# Designing a nanobody against a Bacillales cupin

The target is a cupin type-2 domain-containing protein from Bacillales.

Target sequence: MKKQKLTDFVEYNKERFTKHVIFNEGDSTVFVLNFEPGQSLPAHKHPGANVYLLVLQGQGVFSINQEQIDVVKDDVVFCPGDEEMAFTNNGKTNASLYVMLAKDGKNA

Starting nanobody, numbered sequentially along its chain: QVQLQESGGGLVQAGGSLRLSCAVSGIDVDFNDMYWYRQAPGKQRELVAIIDFGDLTFYADSAKGRFTISRDNTKNTVYLQMDNLKPEDTAVYYCNAYFGGVHYWGQGTQVTVSS

The two are predicted to dock like this:
């Protein structure tokens, strides 16, 4: 059993968003992404893995396969790894995402 | 400019170990998927390992259990630790990134495993 404190992984940087890995357990990884207002995660895919995420605080917009989805704190999102995903903190406060990538059993 | 430079290759006896390094400039290894490929004489280039944005790792069947991909974000460097090397691992090993619609390759580093 491993325990971590989420607040140790919430850190904001004025130059770009931050990423902090909490757990890396072979078939899954868990990390936090932290965004000041206006910062973005560029569009990308996660081949061979599924994406599960929770909005820990703040707000933003996901772009998933040409669809835009507004999110706020406590929203949960699932994205298959073969779908392209982007995120922007389009609000006035800091945003943090709790993310798990889990291998889906398909070839990467 | 994005540049990748491999090092750490050489001649090693079967059963031995090598650690390959890929020094990267122009992009951040922590925020991109990074790849190792290899090409043996007379064969097509084949994928060996991936480390993704979230540090999830993928390996070709030939590498599983023997090779480990990792990165050091403070040095902007990607590694391939190769253990229990076999003669069939003999190849030129390449580091790769896909950024801005373009594949970036290093020059490669030769690994030769003698029986």
């Amino acid at each position: 059993m491993k325990k971590q404190k989420l607040t140790d992984f919430v850190e904001y940087n004025k130059e770009r968003f931050t990423k902090h890995v909490i757990f890396n357990e072979g078939d899954s990884t868990v990390f936090v992404l932290n965004f000041e207002p206006g910062q973005s995660l560029p569009a990308h895919k996660h081949p061979g893995a599924n994406v599960y995420l929770l909005v820990l605080q703040g707000q933003g917009v996901f772009s998933i396969n040409q669809e835009q989805i507004d999110v706020v704190k406590d929203d949960v999102v699932f994205c298959p790894g073969d779908e392209e995903m982007a995120f922007t903190n389009n609000g006035k406060t800091n945003a943090s995402l709790y993310v798990m990538l889990a291998k889906d059993g398909k070839n990467a | 400019q994005v540049q990748l430079q491999e090092s750490g290759g050489g001649l090693v006896q079967a059963g031995g170990s090598l650690r390959l390094s890929c020094a990267v400039s122009g992009i951040d290894v922590d925020f991109n998927d990074m790849y190792w490929y290899r090409q043996a004489p007379g064969k097509q280039r084949e994928l060996v390992a991936i480390i993704d944005f979230g540090d999830l790792t993928f390996y070709a069947d030939s590498a599983k259990g023997r090779f480990t991909i990792s990165r050091d974000n403070t040095k902007n460097t990607v590694y391939l630790q190769m253990d229990n090397l076999k003669p069939e691992d003999t190849a030129v090993y390449y580091c790769n990134a896909y950024f801005g619609g373009v594949h970036y390759w290093g020059q490669g580093t030769q690994v030769t495993v003698s029986s």

The structures and binding effects described here may be plausible, but all are computed, not measured.

## 1. F31→V

Is the interaction with the target likely to be reinforced by F31→V in the binder's CDR1? No, it is likely to be badly undermined. The phenylalanine rests against target R16 and F17, and with valine no reliable binding arrangement emerges. The smaller side chain probably cannot cover this patch.

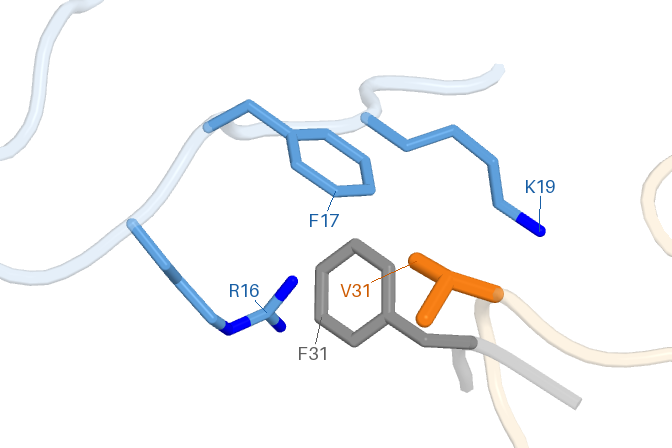
F31→V beside target R16, F17 and K19, with the old side chain gray, the new one orange and target residues blue. The close-ups each come from a single predicted structure, whose polar contacts are dashed; some don't hold up in repeat predictions, and the text doesn't count them.

## 2. D33→N

Relative to the starting design, is the D33→N mutant a tighter or a looser binder? Tighter, by prediction. In CDR1, aspartate only grazes target K45, whereas asparagine hydrogen-bonds to its backbone, perhaps because an amide can donate a hydrogen. Binder D52 also gains a hydrogen bond to target H46. This mutant becomes the working design.

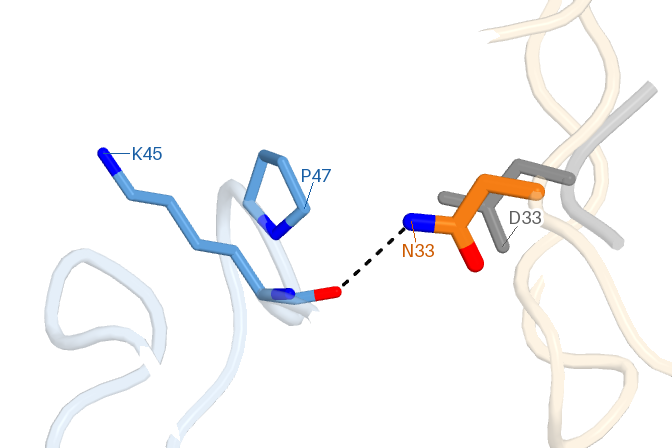
D33→N near target K45 and P47.

## 3. G54→L and L56→N

Briefly, what do G54→L and L56→N in CDR2 do to binding? They are predicted to impair it severely. Beforehand, G54 hydrogen-bonds through its backbone to target T29, and L56 lies against target D27, S28, T29 and K103. The mutant cannot be placed with confidence, and neither replacement can be blamed alone.

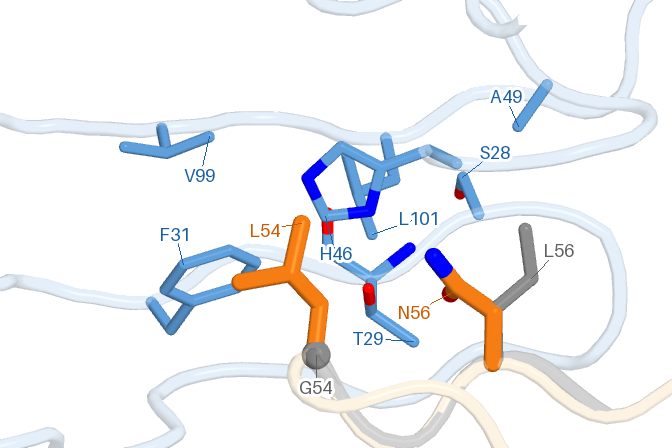
G54→L and L56→N laid onto the earlier design's pose, near target S28, T29, F31 and L101.

## 4. D52→H and Y98→E

Tighter or looser binding after D52→H in CDR2 and Y98→E in CDR3? Tighter, as modelled. H52 gives up aspartate's hydrogen bond to target H46 but sits against H46, P47 and L101 and bonds to the P47 backbone. Where Y98 has no lasting contact, E98 meets target H44 and hydrogen-bonds to the K45 backbone.

Binder Y35, L56 and G101 also gain contacts, while F53 leaves target H46. A closer fit along this target loop may explain the gain, though the credit cannot be divided. Both replacements join the working design.

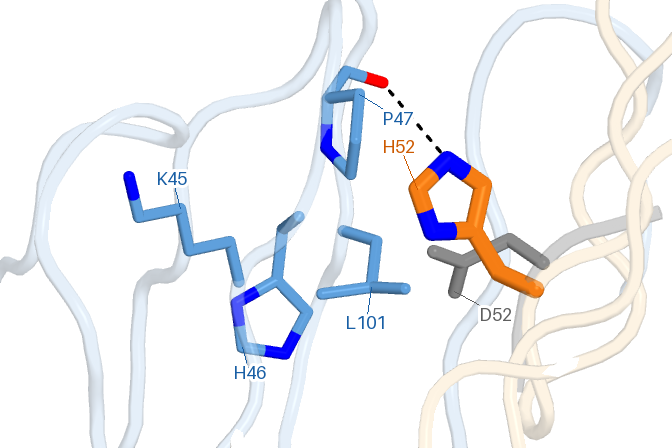
D52→H among target K45, H46, P47 and L101.

## 5. F53→R

Does the F53→R mutant bind at least as well as the working design? No, it is predicted to fall short. This CDR2 phenylalanine touches target K19, F31, L33, L41 and H44. Arginine adds a hydrogen bond to H44 but abandons target F31 and L33, and its charge probably suits these greasy surroundings poorly.

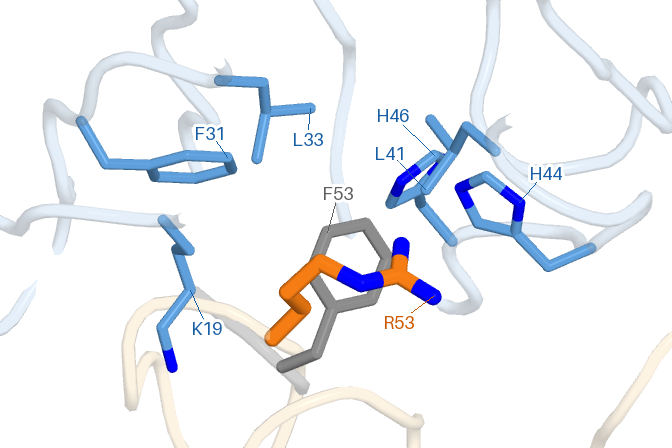
F53→R with target K19, F31, L33, L41 and H44.

## 6. G54→Y

Is G54→Y a gain-of-affinity replacement? No, it reduces predicted affinity. Tyrosine keeps the backbone bond to target T29, reaches target F31, L33, H46 and L101, and hydrogen-bonds to H44. However, binder F53 loses target L33 and binder L56 loses T29, which suggests that the ring crowds its neighbours.

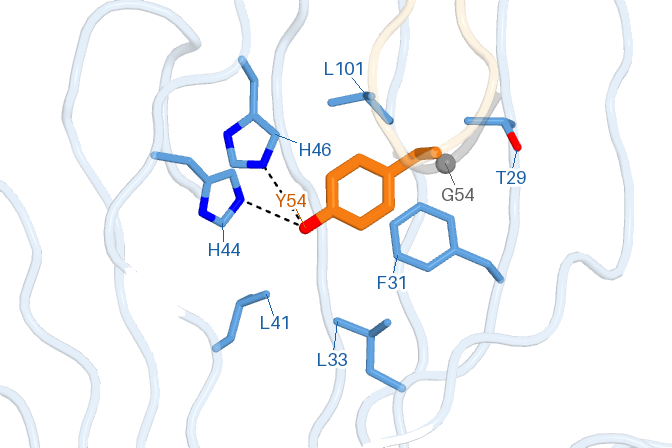
G54→Y among target T29, F31, L33, H44, H46 and L101.

## 7. F53→L

Is the interaction likely to be reinforced by F53→L? Yes, it is likely reinforced. Leucine gives up target F31, L33 and H44, keeps K19 and L41, and makes a backbone hydrogen bond to K19. Binder D55 gains a salt bridge to target K19 and contact with V21. The smaller hydrophobic side chain may let CDR2 settle better, and it enters the working design.

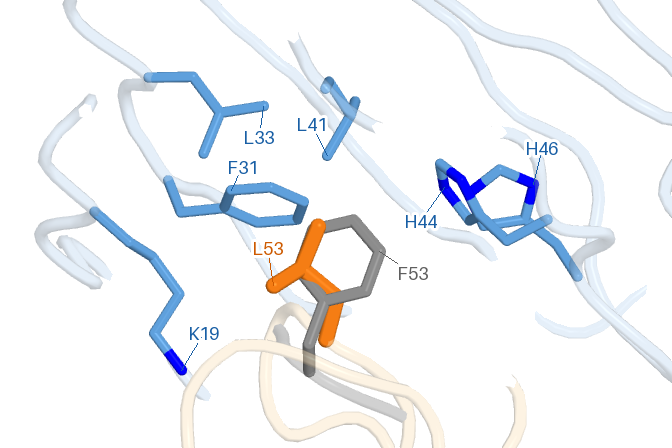
F53→L with target K19, F31, L33, L41 and H44.

## 8. L53→P

Relative to the working design, is the L53→P mutant a tighter or a looser binder? Much looser, by prediction. Proline still touches target K19 but loses L41 and the backbone bond to K19. Among other shifts, binder D55 loses its salt bridge. Proline's rigid ring and missing amide hydrogen are plausible causes.

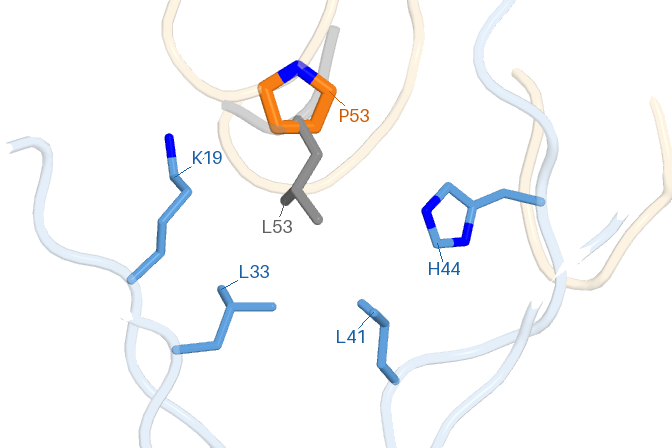
L53→P near target K19, L33, L41 and H44.

## 9. D28→T and L53→M

In short, how do D28→T and L53→M affect binding? They are expected to impair it. In CDR1, threonine trades a salt bridge with target R16 for a hydrogen bond. Methionine adds contact with target F31 and L33, but the backbone bond to K19 disappears, as does binder D55's salt bridge. Either replacement could be responsible.

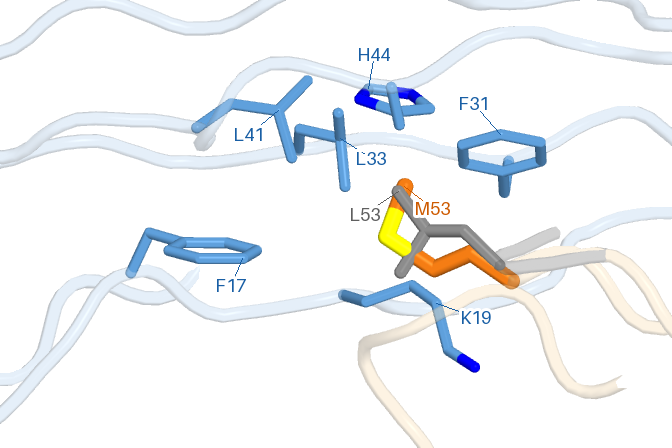
L53→M beside target K19, F31, L33 and L41.

## 10. V102→R

Tighter or looser binding after V102→R? Neither, really, in the prediction. This CDR3 position makes no consistent contact with the target as valine or as arginine, so the charge presumably has little to act on. The working design keeps valine.

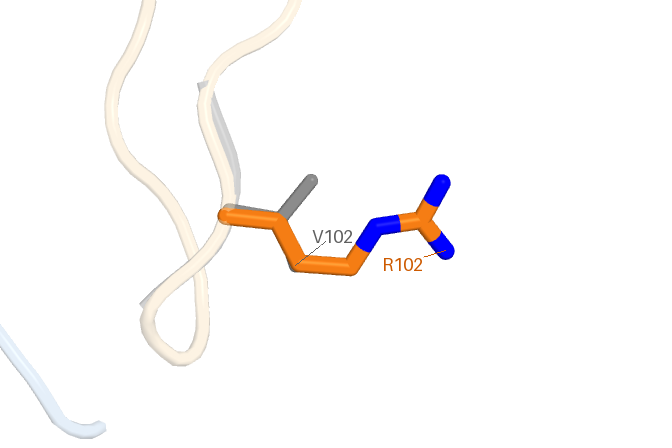
V102→R, with no target residue close enough to draw.

## 11. F31→D

Suppose we need a binder at least as good as the working design: does the F31→D mutant clear that bar? No, its computed binding falls short. The binder's ring spans target R16, F17 and T18, while aspartate touches only F17. Surface coverage seems more useful here than a negative charge near R16.

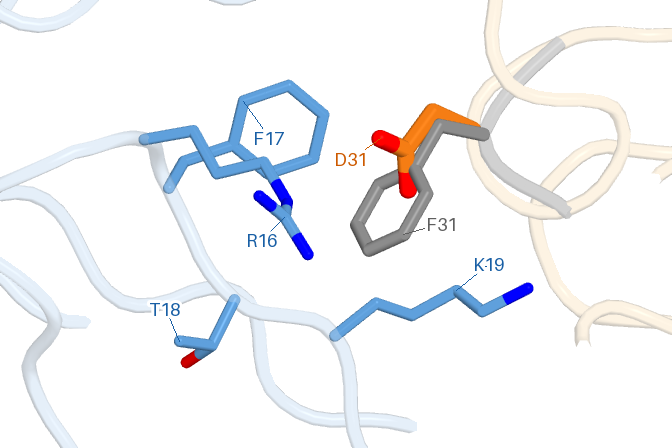
F31→D beside target R16, F17, T18 and K19.

## 12. D28→Y and L56→H

Are D28→Y and L56→H likely to reinforce the interaction? No, they are likely to undermine it greatly. Tyrosine removes the charge that pairs with target R16, and histidine puts a polar ring where leucine meets target D27 to T29, L101 and K103. No trustworthy complex emerges, so the new contacts are unknown.

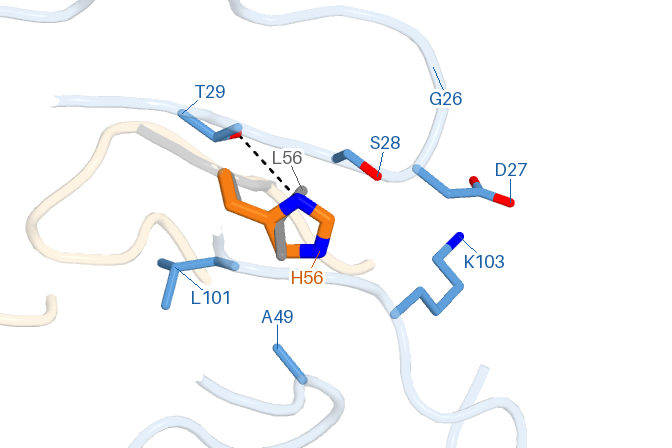
L56→H among target D27, S28, T29, L101 and K103.

## 13. L56→S

Compared with the working design, does the L56→S mutant bind more tightly or more loosely? Far more loosely, as modelled. Of leucine's partners, serine retains only target L101, and binder G54 loses its backbone bond to target T29. Leucine's bulk appears to hold this stretch of CDR2 in place.

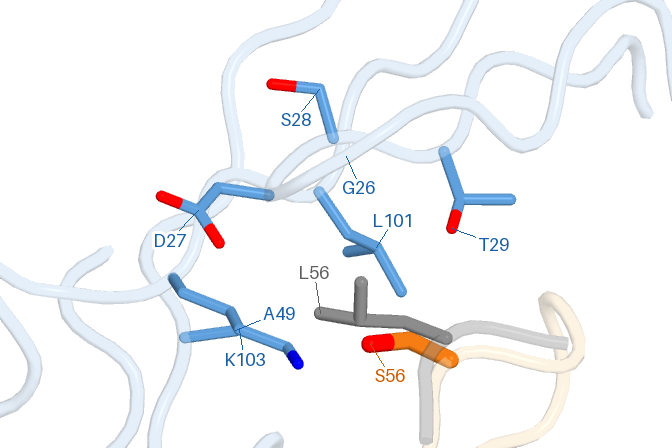
L56→S among target D27, S28, T29, L101 and K103.

## 14. D30→Y

Briefly, what does D30→Y in CDR1 do to binding? It has essentially no predicted effect. The salt bridge to target K19 goes, but the backbone bond stays, and tyrosine leans on K19 and hydrogen-bonds to its main chain. Binder L53 shifts from target L41 to target F31. The working design retains D30.

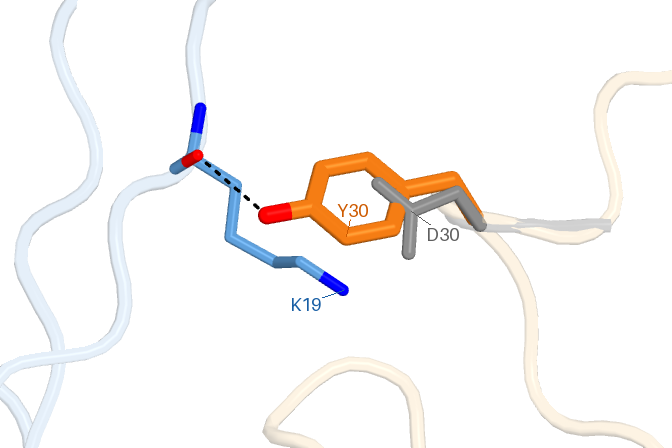
D30→Y next to target K19.

## 15. L53→D and G54→Q

Tighter or looser binding after L53→D and G54→Q? Much looser, by prediction. Aspartate keeps the backbone bond to target K19 but loses leucine's packing against K19 and L41. Glutamine reaches target K19, F31 and L101 while forfeiting the T29 bond. Charge in a greasy site, crowding at 54, or both may be at fault.

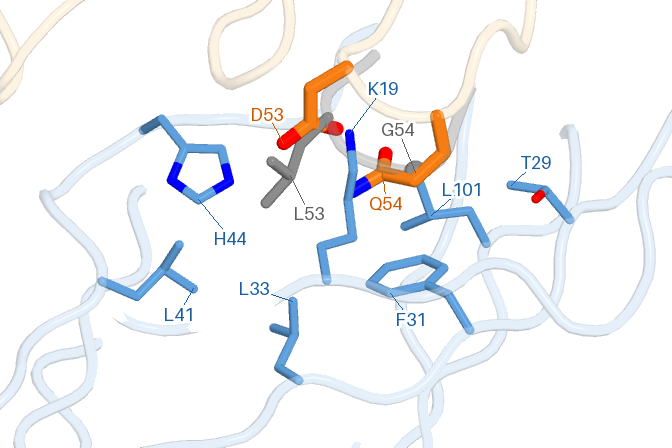
L53→D and G54→Q near target K19, T29, F31, L41 and L101.

## 16. F31→Q and T57→D

Does the mutant with F31→Q and T57→D at least match the working design? No, its predicted binding falls short. Glutamine touches target F17 and hydrogen-bonds to its backbone, but lets go of R16 and T18. In CDR2, position 57 keeps its backbone bond to target K103. The lost ring is the likelier cause, though this pair cannot prove it.

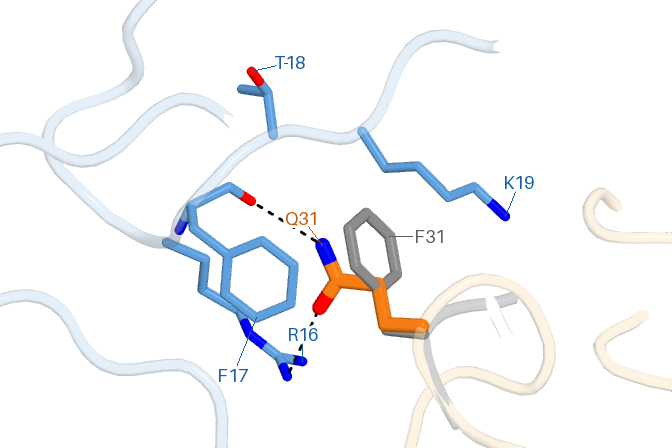
F31→Q beside target R16, F17, T18 and K19.

## 17. E98→D and G100→R

Are E98→D and G100→R in CDR3 a gain-of-affinity pair? No, they reduce computed affinity. The shorter aspartate only brushes target H44 and K45, losing the bond to the K45 backbone. Arginine meets target P42 but lacks glycine's backbone pairing with A43. Either loss could loosen the hold on this loop.

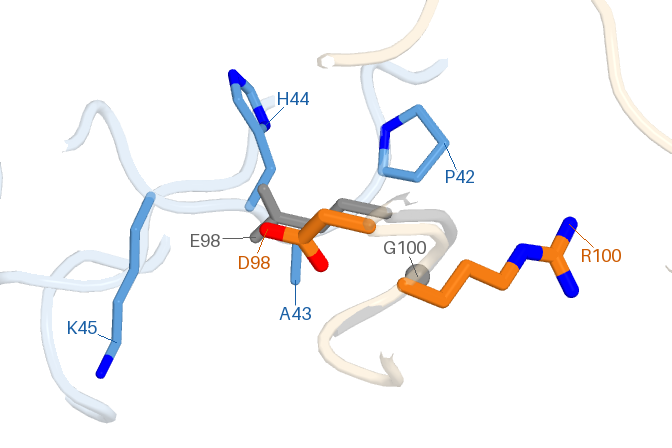
E98→D and G100→R along target P42, A43, H44 and K45.

## 18. D30→L

Is the interaction likely to be reinforced by D30→L? No, it is likely left about as it is. Like tyrosine, leucine loses the salt bridge to target K19 and preserves the backbone bond, suggesting that the charge is dispensable. The working design is unchanged.

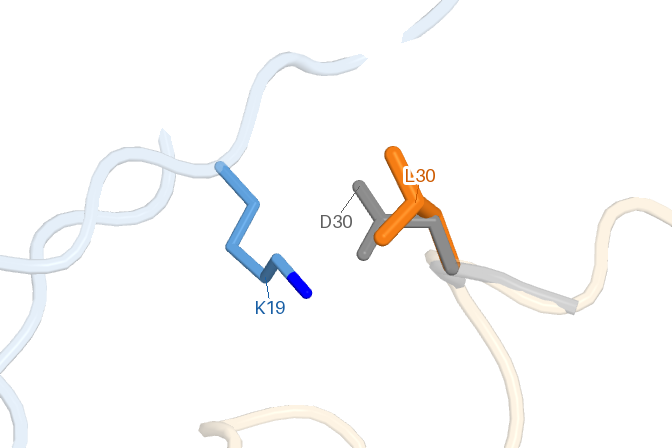
D30→L next to target K19.

## 19. L56→F

Relative to the working design, is the L56→F mutant a tighter or a looser binder? Far looser, as modelled. Phenylalanine keeps leucine's partners and adds target A49 and A102. Yet binder T57 loses its backbone bond to target K103, binder K64 approaches that like charge, and binder L47 and D55 lose contacts. The ring is probably too large to fit without shifting the binder.

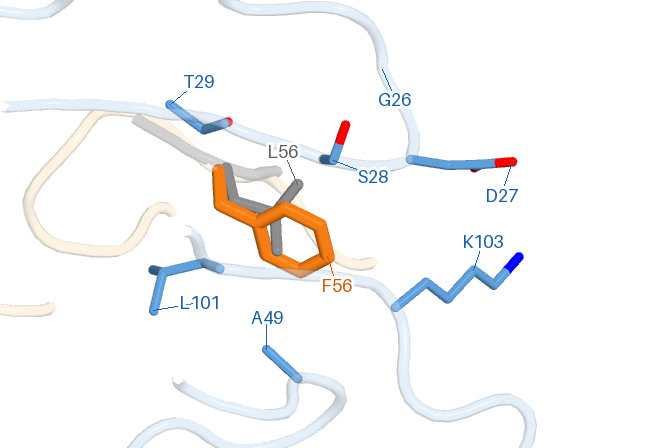
L56→F among target D27, S28, T29, A49, L101 and K103.

## The resulting design and what the target wants

The best design carries D33→N, D52→H, F53→L and Y98→E. It is predicted to bind far better than the start, with a confidently modelled interface.

Final sequence: QVQLQESGGGLVQAGGSLRLSCAVSGIDVDFNNMYWYRQAPGKQRELVAIIHLGDLTFYADSAKGRFTISRDNTKNTVYLQMDNLKPEDTAVYYCNAEFGGVHYWGQGTQVTVSS

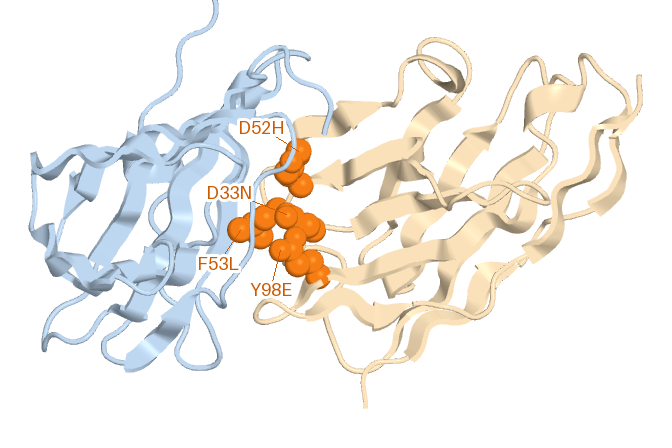
The final complex, with the target pale blue, the binder pale orange and side chains that differ from the start as orange spheres.

In the binder's CDR2, the predictions favor a precise fit over added contact. They prefer leucine at 53 against target K19 and L41, glycine at 54 beside target T29, and leucine at 56 against target D27 to T29, L101 and K103. Binder D55 pairs with target K19, although it is never varied.

Along the target loop from P42 to P47, they favor side chains that bond to exposed backbone: asparagine at binder position 33, and histidine at 52 together with glutamate at 98. In CDR1 they favor phenylalanine at 31 over target R16 to T18 and, less certainly, aspartate at 28 facing R16. Binder positions 30 and 102 tolerate the replacements tried.

The predictions argue against proline or charge at binder position 53, bulk at 54, small or polar side chains at 31, and either a small polar group or an aromatic ring at 56.